Side chain swaps in a minibinder for an SRPBCC family protein

An aspartate, charged amid largely nonpolar neighbors, sits on a strand in the binding site of this bacterial SRPBCC family protein. The binder is a helical miniprotein of 76 residues.

Target sequence: MWSLWPVPIRLPAAEIEIQADRRLAFEVLTAWGAAGPGGEPGSRVLREDGARKLIEFRTPIKGLFGRTKVHRTVEWVTTHEPDRIDFAGEQGPLPLLRDRFVLEEWGACTRMRYESTFGVRGWLAGWLVGKLYVAPMLKRFMRQHLIEMKETIESRARRSKVYPQQPCPPPEGADDAAQ

Starting binder: MYSKKAQELIAEFEKAEDALGDPDREESQRALDSILSLVSKNSSSDDPDVREVAARIASYAAQVIIQYLFSQFRSQ

A model of the two together, with the target as the first chain:
Amino acid sequence: MWSLWPVPIRLPAAEIEIQADRRLAFEVLTAWGAAGPGGEPGSRVLREDGARKLIEFRTPIKGLFGRTKVHRTVEWVTTHEPDRIDFAGEQGPLPLLRDRFVLEEWGACTRMRYESTFGVRGWLAGWLVGKLYVAPMLKRFMRQHLIEMKETIESRARRSKVYPQQPCPPPEGADDAAQ
Amino acid sequence: MYSKKAQELIAEFEKAEDALGDPDREESQRALDSILSLVSKNSSSDDPDVREVAARIASYAAQVIIQYLFSQFRSQ
Repeated sequence: MWSLWPVPIRLPAAEIEIQADRRLAFEVLTAWGAAGPGGEPGSRVLREDGARKLIEFRTPIKGLFGRTKVHRTVEWVTTHEPDRIDFAGEQGPLPLLRDRFVLEEWGACTRMRYESTFGVRGWLAGWLVGKLYVAPMLKRFMRQHLIEMKETIESRARRSKVYPQQPCPPPEGADDAAQ
Repeated sequence: MYSKKAQELIAEFEKAEDALGDPDREESQRALDSILSLVSKNSSSDDPDVREVAARIASYAAQVIIQYLFSQFRSQ
């Protein structure tokens, strides 16, 4: 029996700074079931079990030579408000999917860390590893998504009355606040 | 516009692409596996159109994997 076992691929962790209160960032990241642009939701909560939800994600993906197609995946999502969100793939094309957002306070701002592990069928792992340039491309695409998340959260922060946007502290002062 | 061999590669890719996005675990995983196999088999072809299509499929596959990892916060 060959090539049916997932081979884990751990992406390097990525971090981004967000000029918004951590509580607002958490609210934006966990707003599942909300209607997107055009009025259709990108996610649907299938089951709830306290802080754990089974969520269907609908992702429009432009086909390489065809039209955009909506892809569906199902994940268990566990929230640890206000600082962590864990995702575990239940159904979808990746046999292994585990993601995590970690939110740290940084004065009035947030440092968001993204961690990801996925797996493909084992006999194809050699293709991904043997194509040494695929990993930098995956890292770049992931960074682009983090920047888009940052911009979305900061846009909300600019108009928030509950969590008004404030300047971030200088980098040298971060440890002084821990005293 | 593409050579006949490249058009055949595109047709094989589109069949596998049609099965992606279905939450049936086995079928969708085989589809992704097939897509990655097409890249591996065709990246060193002596036909420049086939190599170009294989490279575009590889870029698509990387983007799709990232979209699945980030499906929880879509860039809408």

All structures and binding effects here are computed estimates, and none has been checked by experiment. Each trial makes two swaps in the binder and is compared with the running best, initially the starting design.

Trial 1. S40 in binder helix 2 and S75 in helix 3 have no steady contact with the target. What do S40V and S75Y do? Result: The pair is predicted to be harmless, and the running best stays. V40 rests against target V129, while Y75 only grazes target P37. These small additions bring no evident gain.

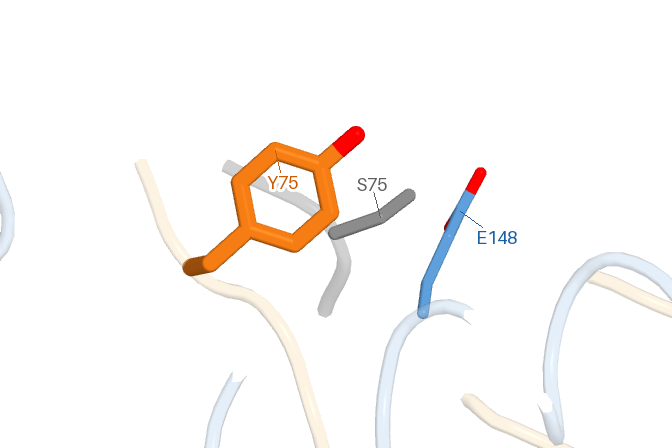
S75Y near target E148, with the old binder laid onto the new pose; in close-ups, old side chains are gray, new ones orange and target residues blue. These views use one predicted model apiece and draw its polar contacts as dashes; the text goes by what most predictions agree on, which may be fewer bonds.

Trial 2. In binder helix 3, R56 lies against target L64 and F65, while Y68 hydrogen-bonds to target H71 and touches T73, P93 and L94. How do R56K and Y68H fare? Result: The design ranks about level and is set aside. K56 retains only target L64. H68 loses target L94 but keeps the bond to H71, suggesting that another polar ring can serve here.

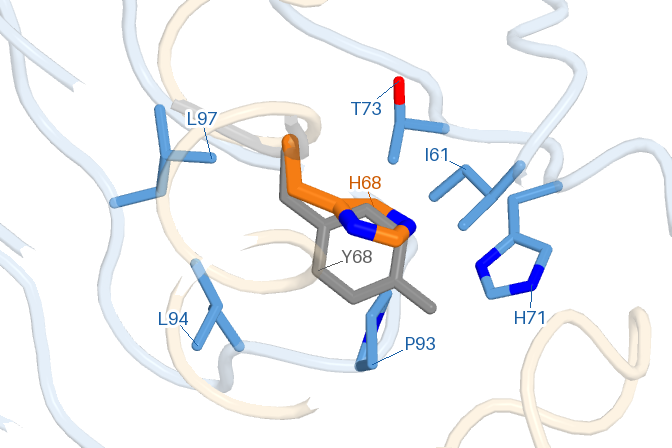
Y68H with target I61, H71, T73, P93, L94 and L97.

Trial 3. Binder loop residue G21 shares a backbone hydrogen bond with target R72, and I66 in helix 3 meets target L138, F141, M142 and H145. What follows from G21A and I66V? Result: Predicted binding is essentially unchanged, and neither swap is kept. A21 touches target H71 in place of the bond. V66 meets target M137, L138 and F141, so a smaller branched side chain apparently still suits this nonpolar face.

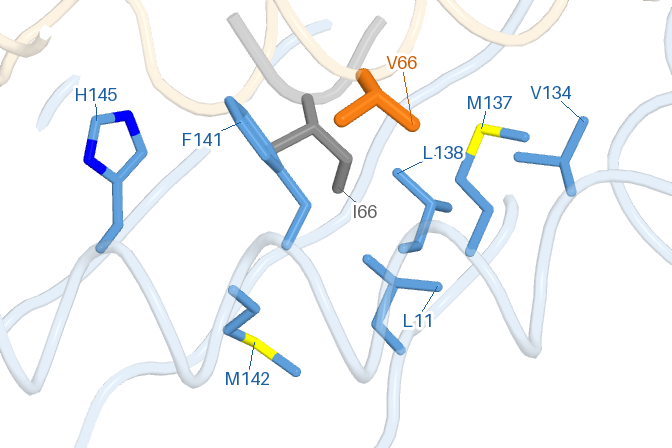
I66V with target L11, V134, M137, L138, F141, M142 and H145.

Trial 4. In binder helix 1, I10 touches target F65, and D18 has a backbone hydrogen bond with target K69. Do I10T and D18E matter? Result: The model finds little difference, so the running best stands. Both contacts survive, plausibly because threonine keeps a methyl group and a backbone bond depends little on side chain length.

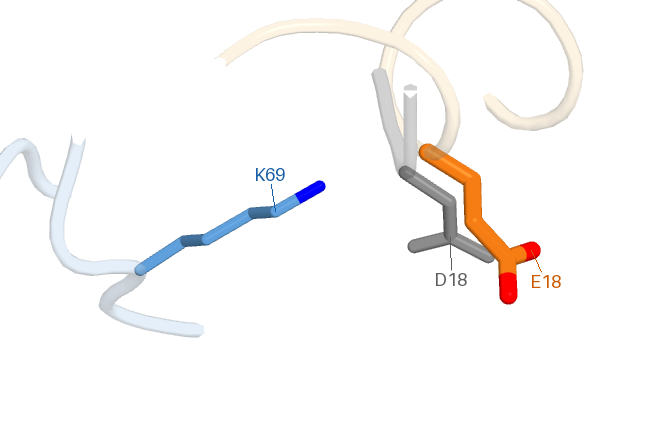
D18E with target K69.

Trial 5. In binder helix 3, I65 contacts target F118, and F70 nestles among target Y114, M142, H145, L146 and M149. What about I65D and F70L? Result: The pair is predicted to diminish binding sharply and is dropped. The model cannot place the binder with confidence, so no new contacts can be read. Burying a charge and shrinking a well-enclosed side chain could each be costly.

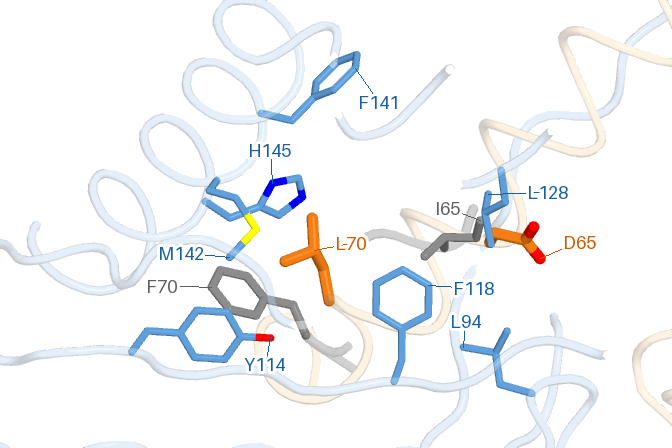
F70L and I65D with target L94, Y114, F118, L128, F141, M142 and H145.

Trial 6. Binder S40 has no steady partner, while L69 in helix 3 sits against target L97, D99 and F118. How does the design respond to S40G and L69Y? Result: It ranks lower and is discarded. G40 merely brushes target V129. Y69 reaches target S116 and bonds to the T117 backbone but leaves F118, and binder S71 loses its bond to target E75. The larger ring may unsettle this part of the helix.

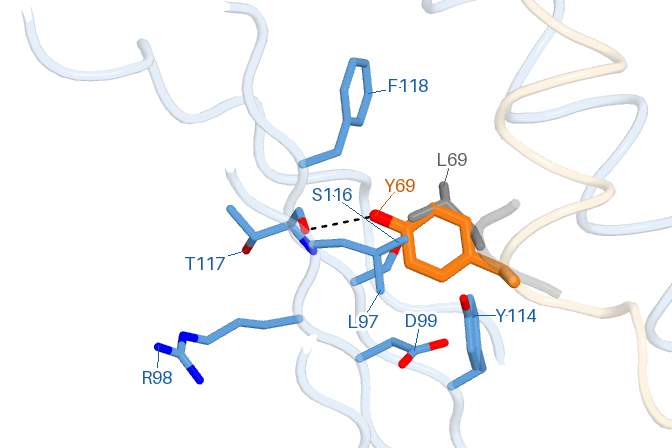
L69Y with target L97, R98, D99, Y114, S116, T117 and F118.

Trial 7. A19 in binder helix 1 hardly reaches target K69, and R74 in helix 3 leans on target T59. What comes of A19D and R74K? Result: The swaps are predicted to be harmless but are not retained. D19 stays marginal, and K74 has no steady partner. Binder D22 and D24 gain salt bridges to target R72 as contacts with target G92 and P93 lapse, perhaps an even trade.

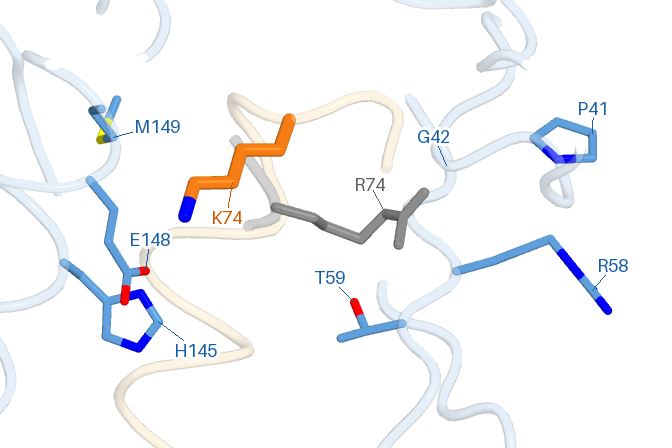
R74K with target P41, G42, R58, T59, H145, E148 and M149.

Trial 8. Binder loop residue L20 touches target H71 and P93 and has a backbone bond with K69, while I57 in helix 3 skims target L64. What is the effect of L20Y and I57M? Result: By the model, this design is less likely to bind, and it is dropped. M57 remains peripheral. Y20 keeps only target H71, and binder G21 loses its bond to target R72, hinting that the loop accommodates tyrosine poorly.

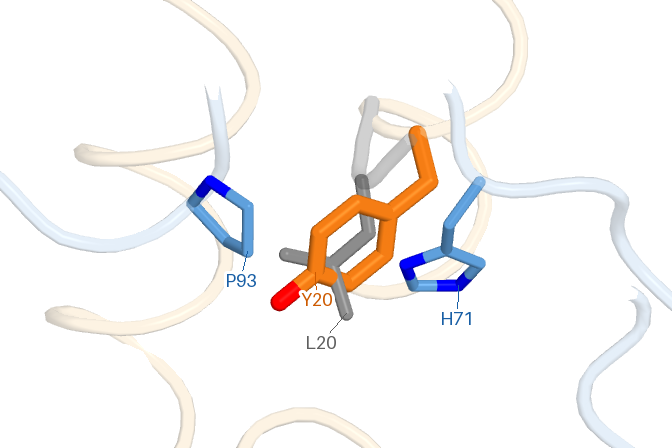
L20Y with target H71 and P93.

Trial 9. Binder S40 lacks a steady contact, and R74 rests on target T59. Where do S40Y and R74D lead? Result: The pair is predicted to boost binding and becomes the running best. Y40 lies against target L128. D74 hydrogen-bonds to target H145, despite the like charge of target E148 nearby, and binder D22 and D24 form salt bridges with target R72. Either swap could be responsible.

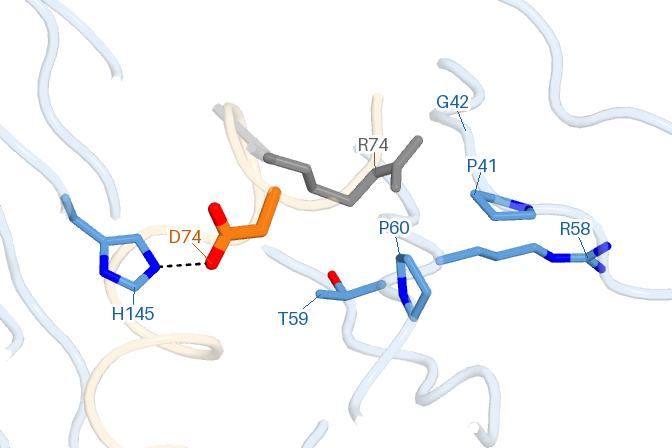
R74D with target P41, G42, R58, T59, P60 and H145.

Trial 10. Q29 in binder helix 2 now grazes target P93 and R121. Binder Y68 bonds to target H71 and touches I61, T73, P93 and L94. What happens with Q29Y and Y68F? Result: The design ranks far lower and is discarded. Y29 contacts target G92, while F68 loses target L94 and the bond to H71. Histidine gave up L94 but kept that bond in trial 2, so the missing hydroxyl is a plausible cause, though Q29Y may contribute.

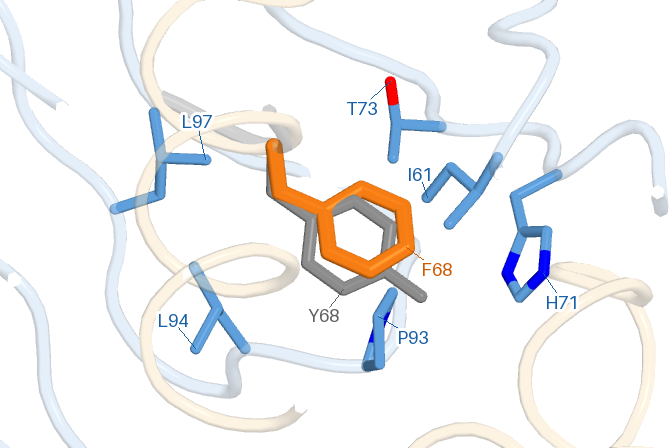
Y68F with target I61, H71, T73, P93, L94 and L97.

Trial 11. Binder loop residue P23 touches target R72 and Q91, and V64 in helix 3 touches target I61. How do P23W and V64W compare? Result: They are predicted to be very harmful and are left behind. W23 meets target R58 and R72, while W64 adds target H71, P93 and L94. Binder G21 and D22 lose their links to target R72, so the bulky rings may displace the loop.

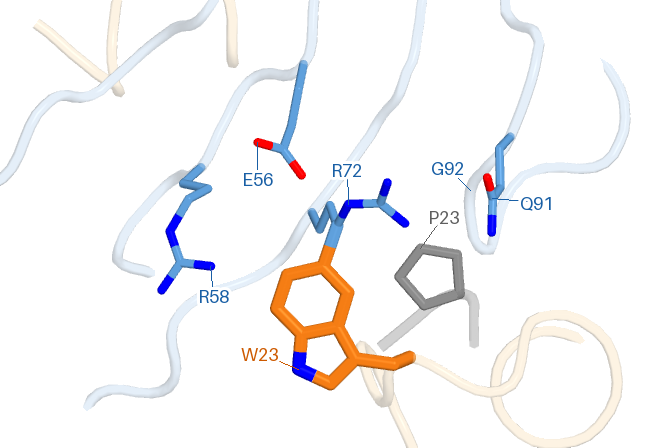
P23W with target E56, R58, R72, Q91 and G92.

Trial 12. F13 in binder helix 1 covers target L64 and F65, while A54 in helix 3 has no steady partner. What do F13N and A54Y change? Result: Predicted binding falls steeply, and the running best holds. N13 scarcely reaches target L64, and Y54 just brushes target Y133. A small amide is probably poor cover for this nonpolar loop, although several binder links to target R72 also vanish.

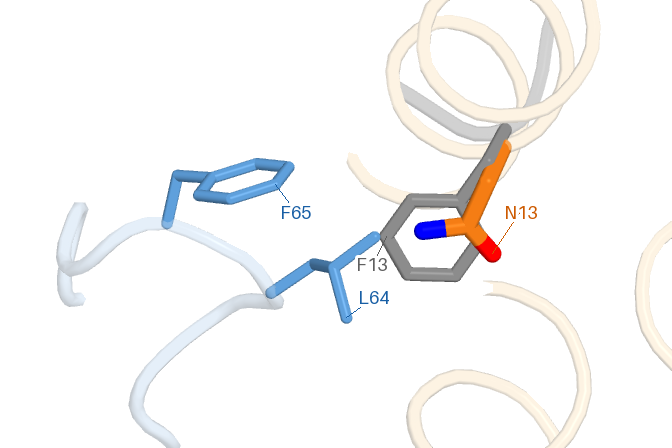
F13N with target L64 and F65.

Trial 13. Binder L20 lies on target H71 and P93, and A55 in helix 3 makes no steady contact. What does L20Y do alongside A55F? Result: The design ranks lower and is not kept. Y20 retains both partners and F55 gains target Y133 and M137, but binder D22 loses target R72 and binder L36 changes partners. The contacts offer no clear explanation, though L20Y is common to this setback and trial 8.

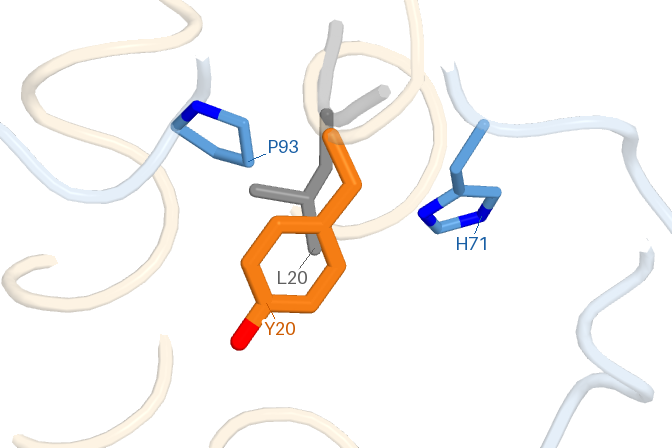
L20Y with target H71 and P93.

Trial 14. Binder L69 touches target L97, S116 and F118, and S75 contacts target F57 and bonds to the G42 backbone. How do L69R and S75E fare? Result: The pair is predicted to diminish binding and is dropped. R69 forms a salt bridge with target D99 and a hydrogen bond to Y114, while E75 has no steady partner. Like tyrosine, arginine gives up target F118, and polar bonds may not repay that loss.

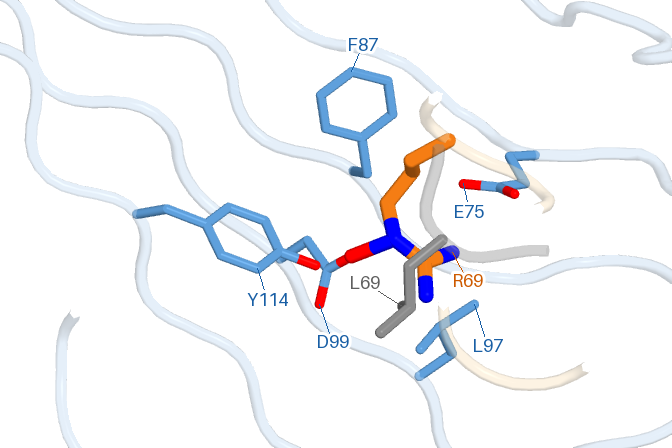
L69R with target E75, F87, L97, D99 and Y114, the old binder laid onto the new pose.

Trial 15. In binder helix 2, R25 has no steady contact and Y40 rests on target L128. What follows from R25S and Y40G? Result: The design is more likely to bind, by the model, and becomes the running best. G40 barely reaches target V129, but S25 and binder Q29 both hydrogen-bond to the target G92 backbone. A short polar residue may let this end of the helix settle closer, and the ring at 40 appears dispensable.

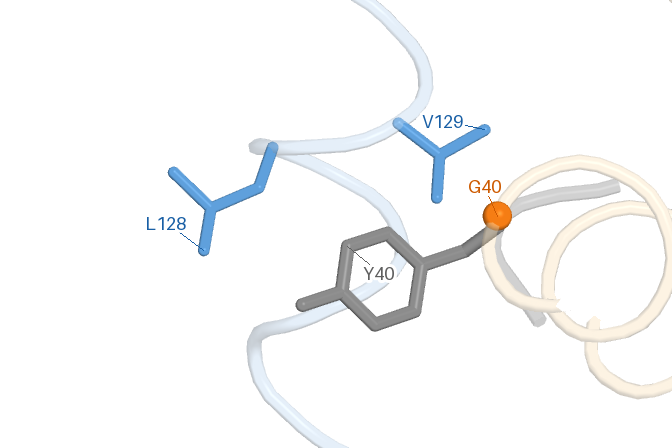
Y40G with target L128 and V129.

Trial 16. In binder helix 3, Y60 lies on target G63 and L64, while S71 touches target F57 and bonds to E75. What about Y60M and S71F? Result: The design ranks much lower and is set aside. M60 keeps only target L64. F71 spreads across target F57, T59, I61, H71, R72 and T73 but cannot bond to E75. Crowding and an unpartnered charge may outweigh the added packing, and losing the ring at 60 could also count.

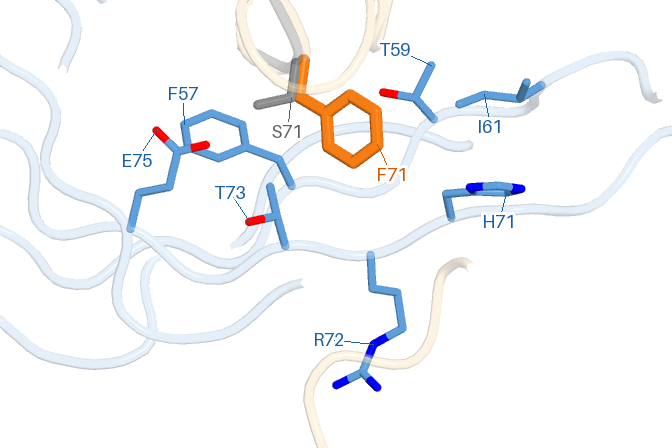
S71F with target F57, T59, I61, H71, R72, T73 and E75.

Trial 17. Binder loop residue P23 now only skims target R72, and D33 in helix 2 touches target R121. What do P23D and D33E bring? Result: The swaps are predicted to be helpful and are kept. D23 forms salt bridges with target R58 and R72, and E33 forms one with target R121. Charge matching probably explains the gain, with glutamate supplying extra reach, but the two shares cannot be separated.

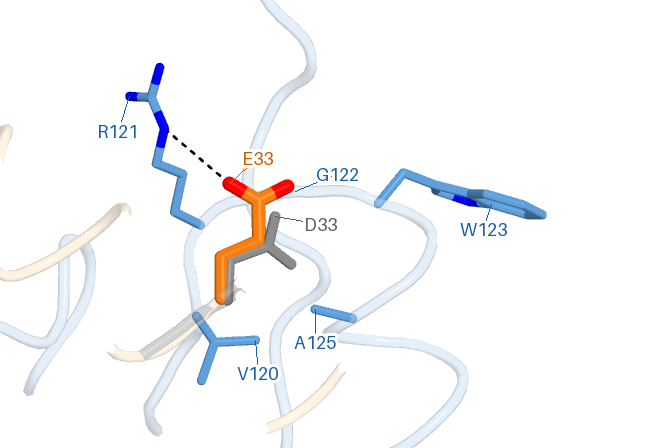
D33E with target V120, R121, G122, W123 and A125.

The design from trial 17 is the overall best. It differs from the start by P23D, R25S, D33E, S40G and R74D, ranks far higher, and has a confidently predicted interface.

Final binder: MYSKKAQELIAEFEKAEDALGDDDSEESQRALESILSLVGKNSSSDDPDVREVAARIASYAAQVIIQYLFSQFDSQ

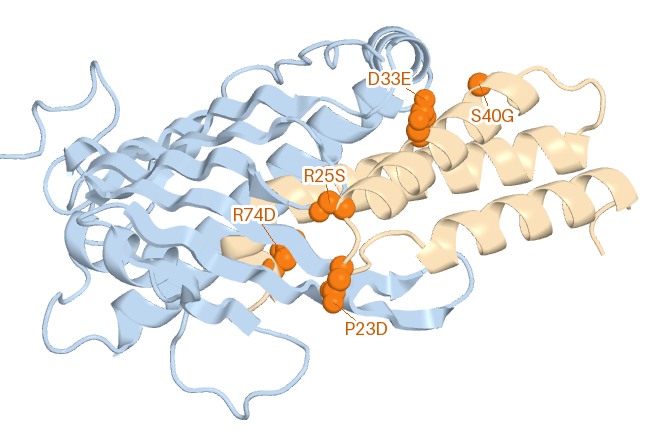
The final complex, with the target pale blue, the binder pale orange and side chains that differ from the start as orange spheres.

What does this target want? Because the swaps came in pairs, single-position preferences are inferences. The predictions favor a nonpolar core on binder helix 3: I65 and L69 against target F118, isoleucine or valine at 66 against target L138 and F141, and F70 among target Y114, M142 and M149. Binder F13 and Y60 cover the target loop around L64.

The modeled polar contacts favor a hydrogen-bonding ring at binder position 68 for target H71, serine at 71 for target E75, serine at 25 for target G92, and aspartate at 74 for target H145. Acidic side chains at binder positions 23 and 33 complement the target's arginines, while position 40 needs no bulk.

The predictions argue against a charge at binder position 65 or 69, a small polar residue at 13, and large rings at 20, 23, 64, 69 or 71, even where these add contacts.